# Reading a nanobody interface with a Bacteroidota carrier domain

The starting design is a 116-residue nanobody that rests its three CDR loops against a largely helical surface of a carrier domain-containing protein from Bacteroidota. All structures and binding outcomes described here are computed predictions rather than measurements.

Target sequence, possibly one domain of the protein: MNITDFIKKIEEEFEDIQPNSLSLNDILEDKFTWDSINALIFLAHVNVEYDVEITADELIKSVTVNDLFVLVESKYQKTE

Starting design: QLQLVESGGGLVQAGGSMRLSCAASGTDYVIMMGWHRQAPGKQRELVAKIAGRATRYDDSVKGRFTISRDNTKNTVYLQMNSLKVEDTAVYYCAALAVLGGYRSYWGQGTQVTVSS

A model of the two together, with the target as the first chain:
């Protein structure tokens, strides 16, 4: 799982996010409107893209972009 | 509330092609859509799902089936090529949507029959 690709796909999925605008240390609340709809969009995105299930509680604990990456990577199964 | 209306099923010869459509109407915001199928005597199984630009397919249909959506509406399509007899099933459209809470919705199903 590649961090650069992870960020790029998030930028593609959220209309309010400009391409090449996110970095690992960015605070999510400064970059996103984290409402319940955006949270569910992210959960659906990782479910489809990575075959990963994230709970709402796990997502809420995430503060930075890196926190999201680590959360998803921790559940991602390598496929050969 | 959300309603899913499927169309496009029917009878087709092996090796043929068919396109299924599923239109979602209502006030819910749709975050994910997909297709499942249930063959006689088997459990309902995922065929394909789409969320935003992301797609995922069951291994048995990769390279033969394509899921897509219309960017301007809540309509999803399943293009099925190189059909096999084992693709015979009732195909169900499914959606995950939000209005106040999060809910799963299912269509009534459309029969796809592939004859040899």
């Amino acid at each position: 799982m590649n961090i650069t690709d992870f960020i790029k796909k998030i930028e593609e999925e959220f209309e309010d996010i400009q391409p090449n605008s996110l970095s690992l240390n960015d605070i999510l609340e400064d970059k996103f409107t984290w409402d319940s709809i955006n949270a569910l969009i992210f959960l659906a995105h990782v479910n489809v893209e990575y075959d990963v299930e994230i709970t709402a509680d796990e997502l809420i604990k995430s503060v930075t972009v890196n926190d999201l990456f680590v959360l998803v990577e921790s559940k991602y199964q390598k496929t050969e | 509330q959300l309603q899913l209306v499927e169309s496009g099923g029917g009878l087709v010869q092996a090796g043929g092609s068919m396109r299924l459509s599923c239109a979602a109407s209502g006030t819910d915001y749709v975050i994910m859509m997909g297709w499942h199928r249930q063959a006689p005597g088997k459990q309902r199984e995922l065929v394909a799902k789409i969320a935003g630009r992301a797609t995922r397919y069951d291994d048995s249909v990769k390279g033969r089936f394509t899921i897509s959506r219309d960017n301007t509406k809540n309509t999803v399509y399943l293009q099925m090529n190189s059909l096999k007899v084992e693709d015979t099933a009732v195909y169900y459209c499914a959606a995950l949507a939000v209005l106040g809470g999060y809910r799963s919705y299912w269509g009534q199903g459309t029969q796809v029959t592939v004859s040899s």

Numbering runs sequentially along each chain, without an antibody scheme. The binder's Tyr29 and Ile31 (CDR1) and Val98 and Tyr102 (CDR3) cover a hydrophobic patch formed by target Ile37, Leu40 and Ile41. Binder Met32 (CDR1) and Lys49, Ala51, Ala54 and Arg56 (CDR2) gather around target Val48, while the backbone of binder Arg53 hydrogen-bonds to target Glu13.

Each round mutates the parent sequence, meaning the best binder so far, and is judged against it.

## Round 1: Ile31Leu/Arg53Tyr

Q: Is predicted binding diminished in the Ile31Leu/Arg53Tyr variant?

A: No, it is about the same, and the parent sequence stays. In CDR1, leucine covers target Leu40 and Ile41 as isoleucine does. In CDR2, Tyr53 leans on target Glu12 and keeps the hydrogen bond to Glu13, which uses the binder's backbone and so need not depend on arginine.

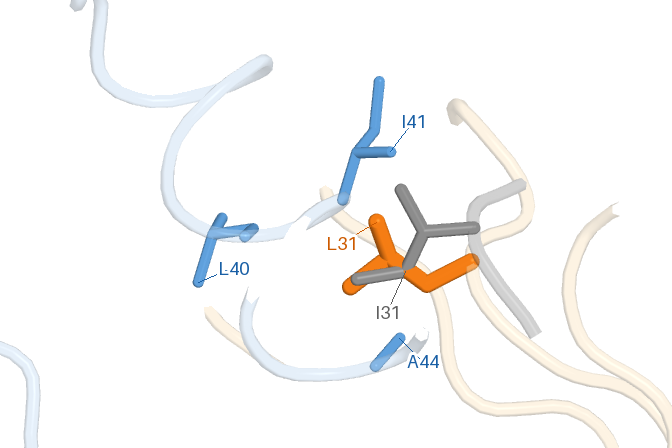
Ile31Leu beside target Leu40, Ile41 and Ala44, with the old side chain gray, the new one orange and target residues blue. Here and below, any dashes link polar atoms that lie close in one sampled model; the text counts only contacts that most of the models share.

## Round 2: Leu96Met

Q: Does Leu96Met make the binder stick better in the prediction?

A: No, predicted binding stays roughly where it was, and the mutation is left behind. Neither hydrophobic side chain makes lasting contact with the target from this CDR3 position.

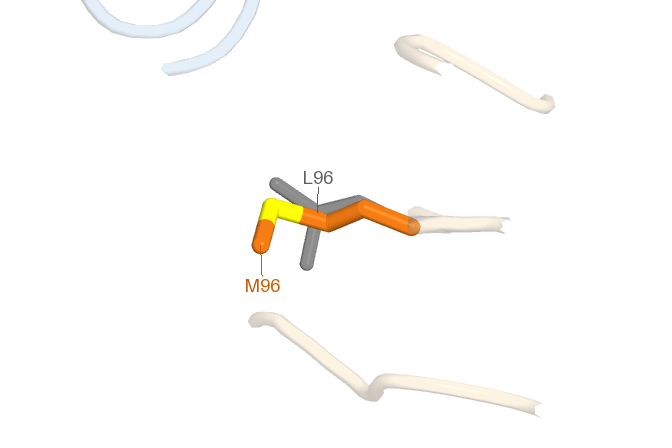
Leu96Met, with no target residue near enough to draw.

## Round 3: Gly52Arg/Arg53Lys

Q: Gly52Arg/Arg53Lys: keep or toss?

A: Keep; predicted binding improves, and both mutations join the parent sequence. Gly52 only grazes target Glu13, whereas Arg52 hydrogen-bonds to it through the backbone, lies against target Ile41 and forms a salt bridge with Glu15. Lys53 retains the bond to target Glu13 and adds one to the Glu12 backbone. Binder Ala54 also gains a backbone bond to target Glu13. CDR2 appears better fastened to this acidic stretch, though neither mutation can be credited alone.

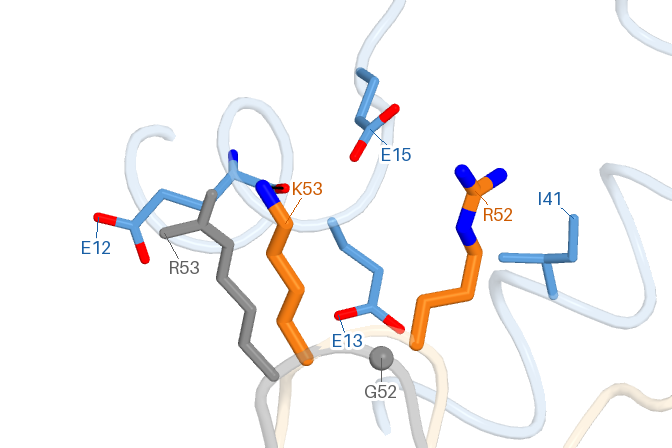
Gly52Arg/Arg53Lys with target Glu12, Glu13, Glu15 and Ile41.

## Round 4: Lys49Glu

Q: Is modelled binding diminished in the Lys49Glu variant?

A: Yes, it is diminished, so Lys49 stays. This CDR2 lysine hydrogen-bonds to target Asn47 and rests on Val48. The glutamate variant cannot be placed reliably; plausibly, trading a hydrogen-bond donor for a negative charge suits this acidic target poorly.

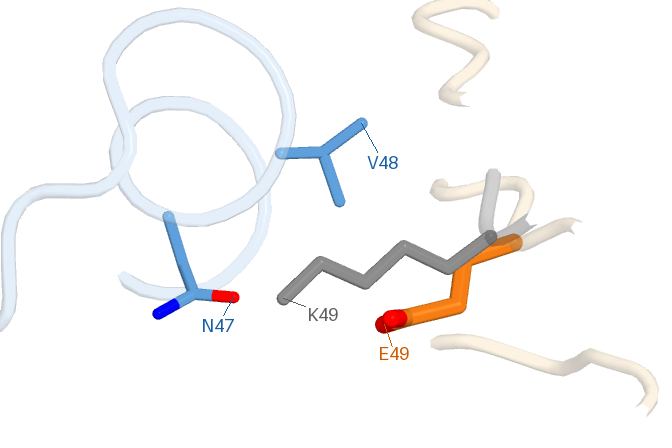
Lys49Glu with target Asn47 and Val48.

## Round 5: Arg52Leu/Tyr102Lys

Q: Is Arg52Leu/Tyr102Lys expected to make the binder stick better?

A: Yes, it improves predicted binding, and both mutations are carried forward. Leu52 gives up the salt bridge to target Glu15 but keeps the backbone bond to Glu13 and offers Ile41 a hydrophobic partner. In CDR3, Tyr102 has no stable contact in this parent sequence, and Lys102 just brushes target Leu40. Target Ala44 now meets binder Met32 instead of Ala51. These contacts do not clearly explain the gain.

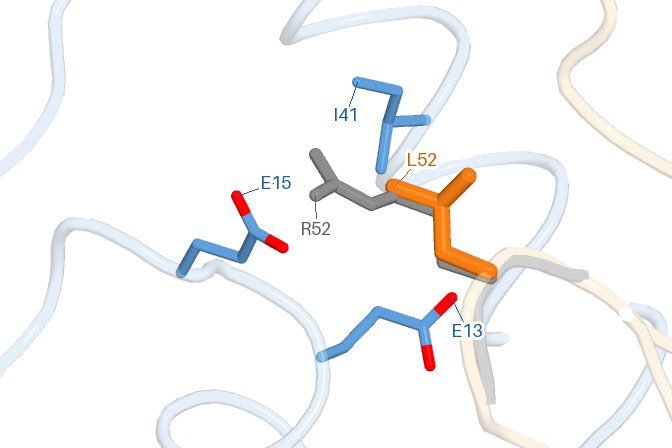
Arg52Leu with target Glu13, Glu15 and Ile41.

## Round 6: Leu52Glu/Arg56Trp

Q: Leu52Glu/Arg56Trp: keep or toss?

A: Toss; predicted binding worsens. Glu52 retains leucine's partners but brings negative charge beside target Glu13. Arg56 lies along target Val48 and Asp51 and hydrogen-bonds to the Glu49 backbone, while tryptophan merely skims Val48. Charge repulsion, the lost bond or both could be responsible.

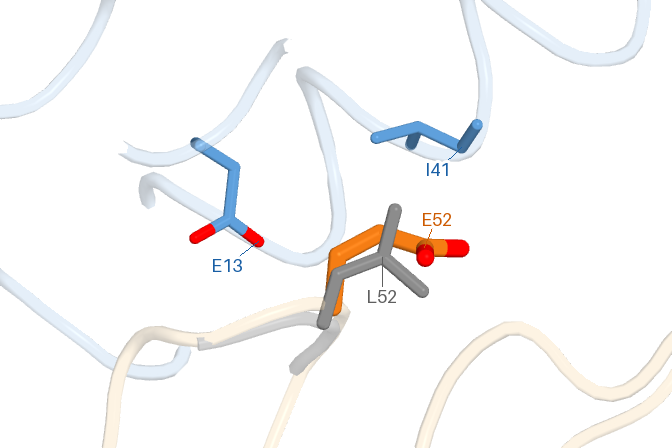
Leu52Glu with target Glu13 and Ile41.

## Round 7: Leu52His/Thr55Val

Q: Is computed binding diminished in the Leu52His/Thr55Val variant?

A: Yes, it is diminished, and neither mutation is kept. His52 gains a hydrogen bond to target Glu15 but leaves Ile41, and binder Met32 loses target Ala44. Position 55 hardly reaches target Val48 with either side chain. The new polar contact may not repay the lost hydrophobic packing.

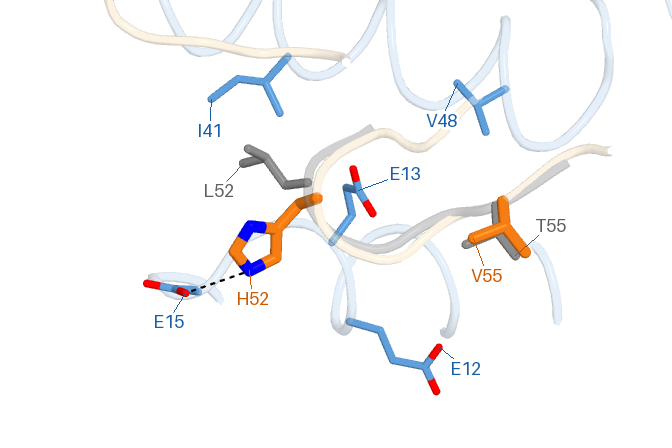
Leu52His/Thr55Val with target Glu12, Glu13, Glu15, Ile41 and Val48.

## Round 8: Ala51Gln/Leu52Phe

Q: Does Ala51Gln/Leu52Phe give the binder a better predicted grip?

A: No, it makes predicted binding far worse, and the pair is dropped. In the parent sequence, Ala51 sits against target Val48 and Leu52 against target Ile41. The variant has no dependable placement, perhaps because larger side chains crowd this closely fitted part of CDR2.

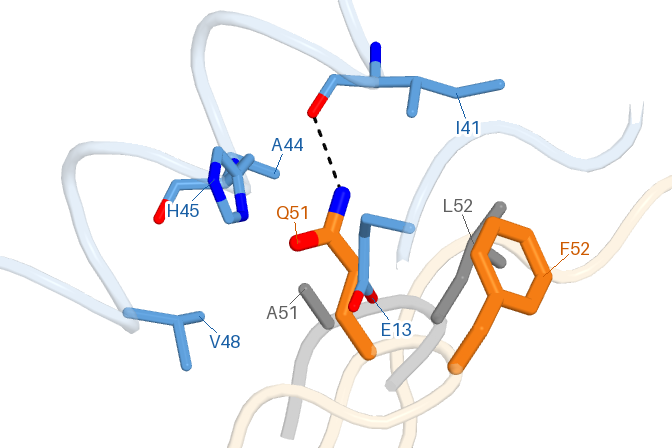
Ala51Gln/Leu52Phe with target Glu13, Ile41, Ala44, His45 and Val48.

## Round 9: Arg56Tyr/Val98Ile

Q: Arg56Tyr/Val98Ile: keep or toss?

A: Toss; modelled binding worsens. Tyr56 still touches target Val48 and Asp51 but lacks arginine's bond to the Glu49 backbone. Ile98 reaches target Ile37 as well as Leu40, extra packing that apparently fails to compensate.

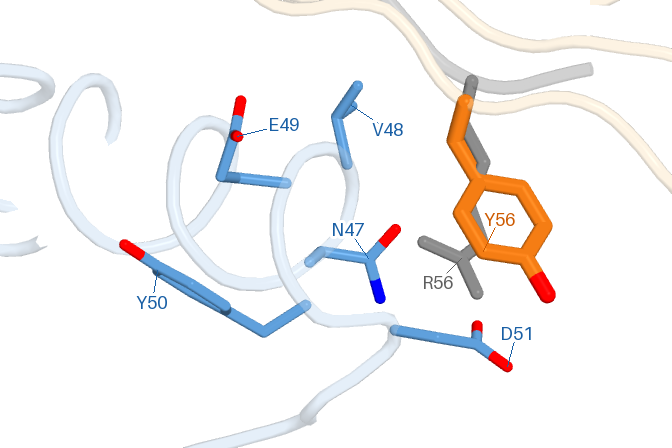
Arg56Tyr with target Asn47 through Asp51.

## Round 10: Tyr29Phe/Ala54Leu

Q: Is predicted binding diminished in the Tyr29Phe/Ala54Leu variant?

A: Yes, greatly, and the parent sequence stands. Tyr29 normally covers target Ile37 and Ile41, while Ala54 nestles against target Val48 and Glu49 with its backbone bonded to Glu13. No reliable arrangement emerges for the variant. Leucine may be too bulky here, but the loss of tyrosine's hydroxyl could also matter.

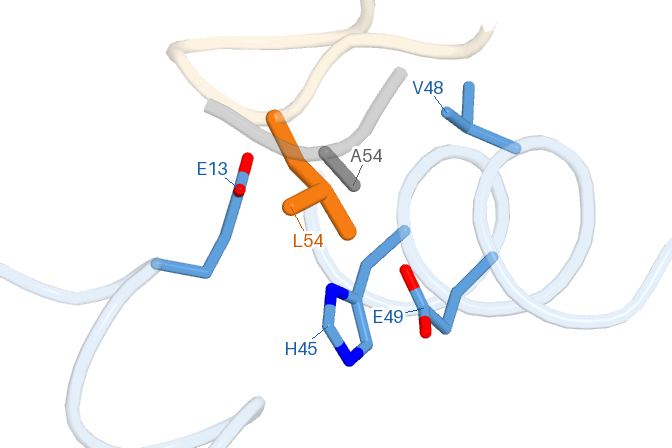
Ala54Leu with target Glu13, His45, Val48 and Glu49.

## Round 11: Val98Asp

Q: Is Val98Asp expected to make the binder stick better?

A: No, predicted binding is roughly unchanged, and valine stays. Aspartate gives up valine's contact with target Leu40, while binder Ala51 regains target Ala44. This CDR3 contact therefore seems dispensable.

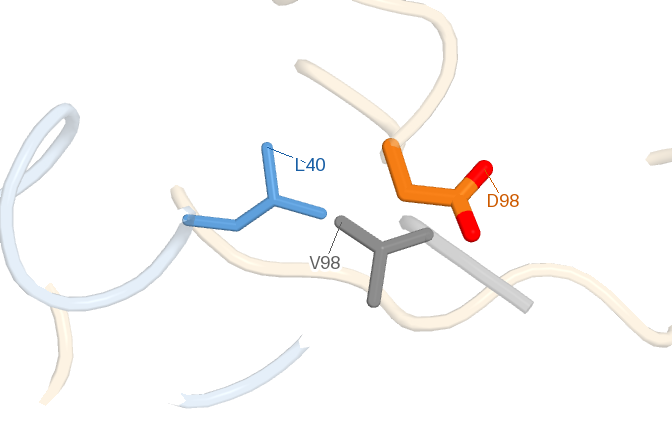
Val98Asp with target Leu40.

## Round 12: Ile31Trp/Val98Asn

Q: Ile31Trp/Val98Asn: keep or toss?

A: Either; predicted binding is about the same, so the parent sequence is retained. Trp31 meets target Leu40 and Ala44, as Ile31 now does, so its large ring finds no new partner. Asn98 only grazes target Leu40, and binder Ala51 again picks up target Ala44.

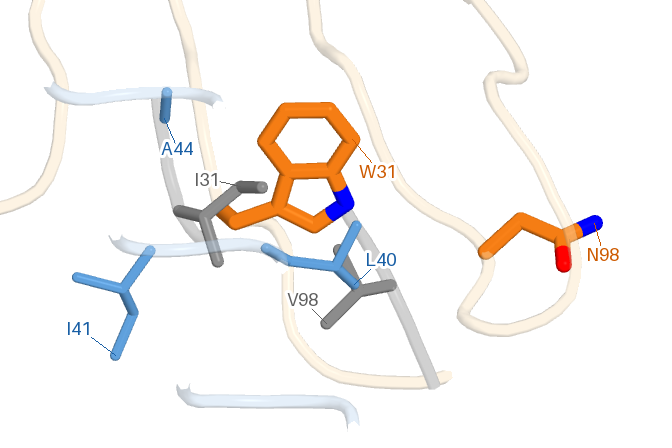
Ile31Trp/Val98Asn with target Leu40, Ile41 and Ala44.

## Round 13: Arg56His

Q: Is modelled binding diminished in the Arg56His variant?

A: Yes, it is diminished, and arginine stays. Histidine keeps target Val48 but loses Asp51 and the bond to the Glu49 backbone. This mutation isolates position 56, suggesting that arginine's reach and hydrogen-bonding tip matter, consistent with rounds 6 and 9.

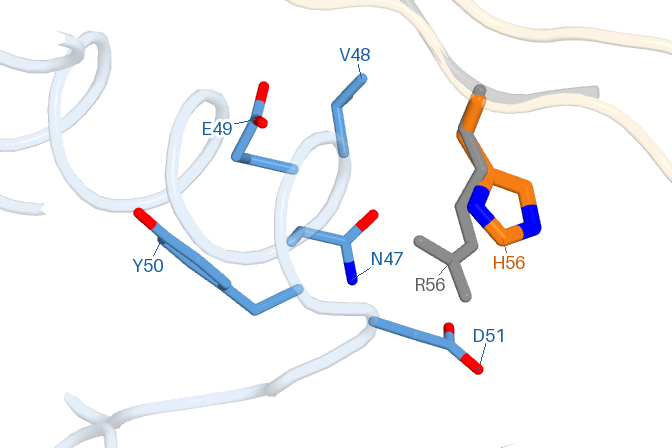
Arg56His with target Asn47 through Asp51.

## Round 14: Met32Leu

Q: Does Met32Leu make the binder stick better in the prediction?

A: Yes, it improves predicted binding and enters the parent sequence. Met32 touches target Ala44 and Val48; Leu32 touches Ala44 and Asn47. Binder Ile31 gains target Ile41, binder Ala51 gains target Ala44, and binder Lys49 bonds to the target Asn47 backbone, although binder Ala54 loses target Glu49. The shorter, branched side chain may let CDR1 and CDR2 settle better against the helix.

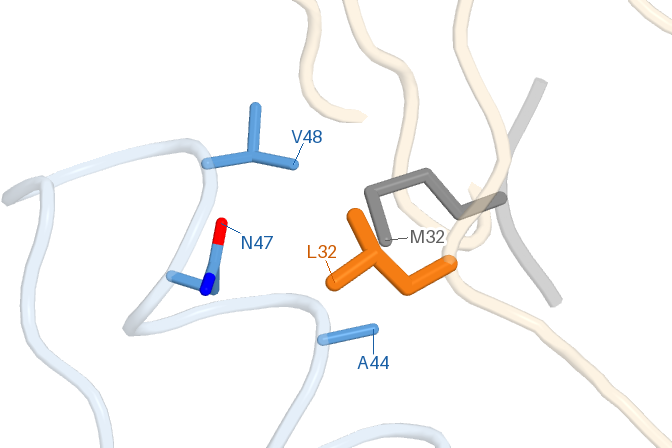
Met32Leu with target Ala44, Asn47 and Val48.

## Round 15: Lys102Tyr

Q: Lys102Tyr: keep or toss?

A: Toss; predicted binding worsens sharply. In this parent sequence, Lys102 forms a salt bridge with target Glu53. Neutral tyrosine rests on target Leu40 instead, while binder Ile31 loses target Ile41 and Ala44 and binder Leu32 loses target Asn47. The charge pair probably helps hold the wider interface in position.

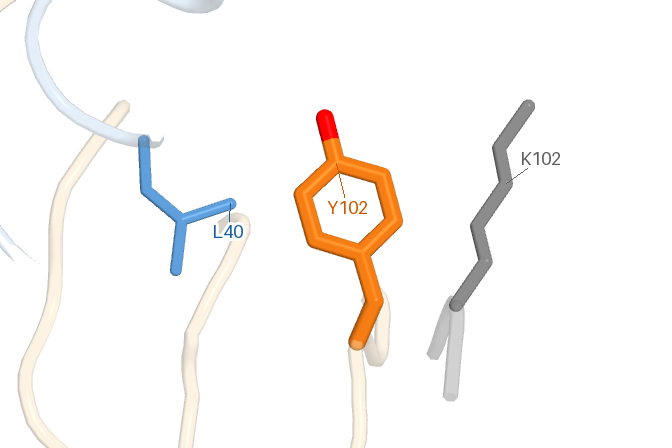
Lys102Tyr with target Leu40, the old binder laid onto the new pose.

## Round 16: Leu52Arg/Arg56Lys

Q: Is computed binding diminished in the Leu52Arg/Arg56Lys variant?

A: Yes, greatly, and both mutations are discarded. Arg52 forms a salt bridge with target Glu15, as Lys56 does with target Asp51. However, position 56 loses its bond to the target Glu49 backbone, and target Asn47 loses both its contact with binder Leu32 and its backbone bond to binder Lys49. Added salt bridges seem a poor substitute for that fit.

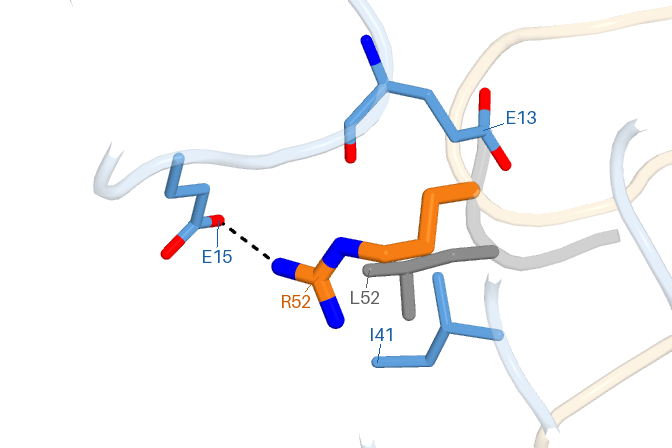
Leu52Arg with target Glu13, Glu15 and Ile41.

## Round 17: Leu52Phe/Lys53Gly

Q: Does Leu52Phe/Lys53Gly give the binder a better predicted grip?

A: No, it makes predicted binding far worse, and neither mutation is kept. Leu52 rests on target Ile41, while Lys53 bonds to target Glu12 and Glu13 and now pairs with Glu15. The variant cannot be positioned with confidence. Glycine removes a charge and may loosen the loop; phenylalanine, also present in round 8, may be too large.

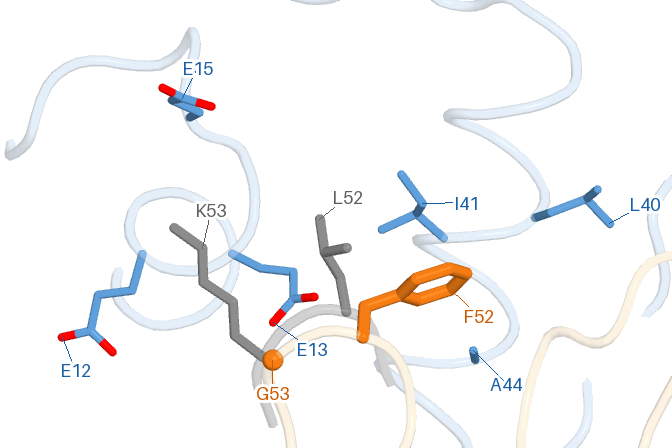
Leu52Phe/Lys53Gly with target Glu12, Glu13, Glu15, Leu40, Ile41 and Ala44.

## Round 18: Val98Asp

Q: Val98Asp, now alongside Leu32: keep or toss?

A: Keep; predicted binding improves. Valine's contact with target Leu40 disappears and aspartate finds no lasting partner, so the contacts do not explain the gain. The same mutation is neutral alongside Met32 in round 11, suggesting that its effect depends on the surrounding sequence.

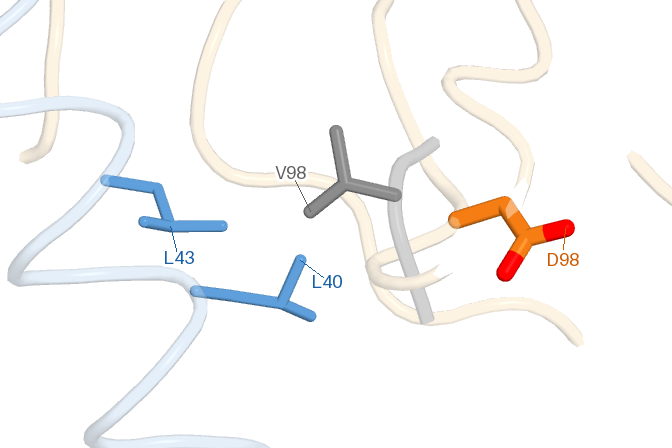
Val98Asp with target Leu40 and Leu43.

## The final design

The best design overall comes from round 18 and carries Met32Leu/Gly52Leu/Arg53Lys/Val98Asp/Tyr102Lys. It is predicted to bind far better than the start, with a confidently modelled interface.

Final sequence: QLQLVESGGGLVQAGGSMRLSCAASGTDYVILMGWHRQAPGKQRELVAKIALKATRYDDSVKGRFTISRDNTKNTVYLQMNSLKVEDTAVYYCAALADLGGKRSYWGQGTQVTVSS

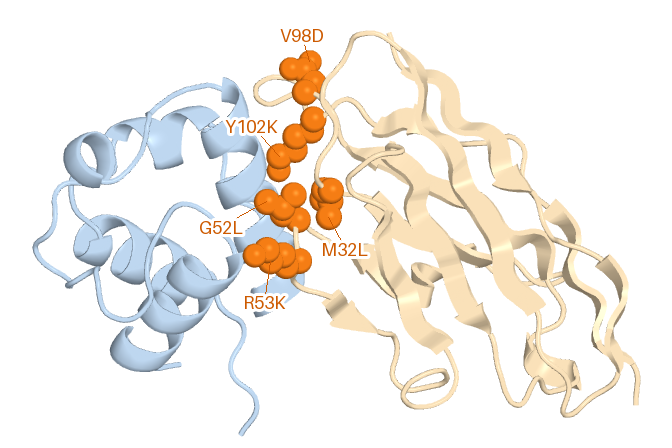
The whole final complex, with the target pale blue, the binder pale orange and side chains that differ from the start as orange spheres.

## What this target wants from a binder

The predictions favor hydrophobic cover along the target helix from Ile37 to Val48, supplied by binder Tyr29, Ile31, Leu32, Ala51, Leu52, Ala54 and Leu99. Leucine is preferred to methionine at 32, position 31 appears to accept other hydrophobic side chains, and 98 need not be hydrophobic at all.

Around that core, they favor well-placed polar contacts. The backbone of binder residues 52 to 54 holds target Glu13, with Lys53 also bonding to target Glu12. Long, positive side chains suit the helix's far end and the following loop: binder Lys49 for target Asn47 and Asp51, binder Arg56 for the target Glu49 backbone, and binder Lys102 for target Glu53.

They disfavor glutamate at binder position 49, tyrosine at 102 and every tested replacement of Arg56, of which only histidine is tested alone. On the weaker evidence of paired mutations, they also argue against bulk at 51 or 54, aromatic or acidic residues at 52, and glycine at 53.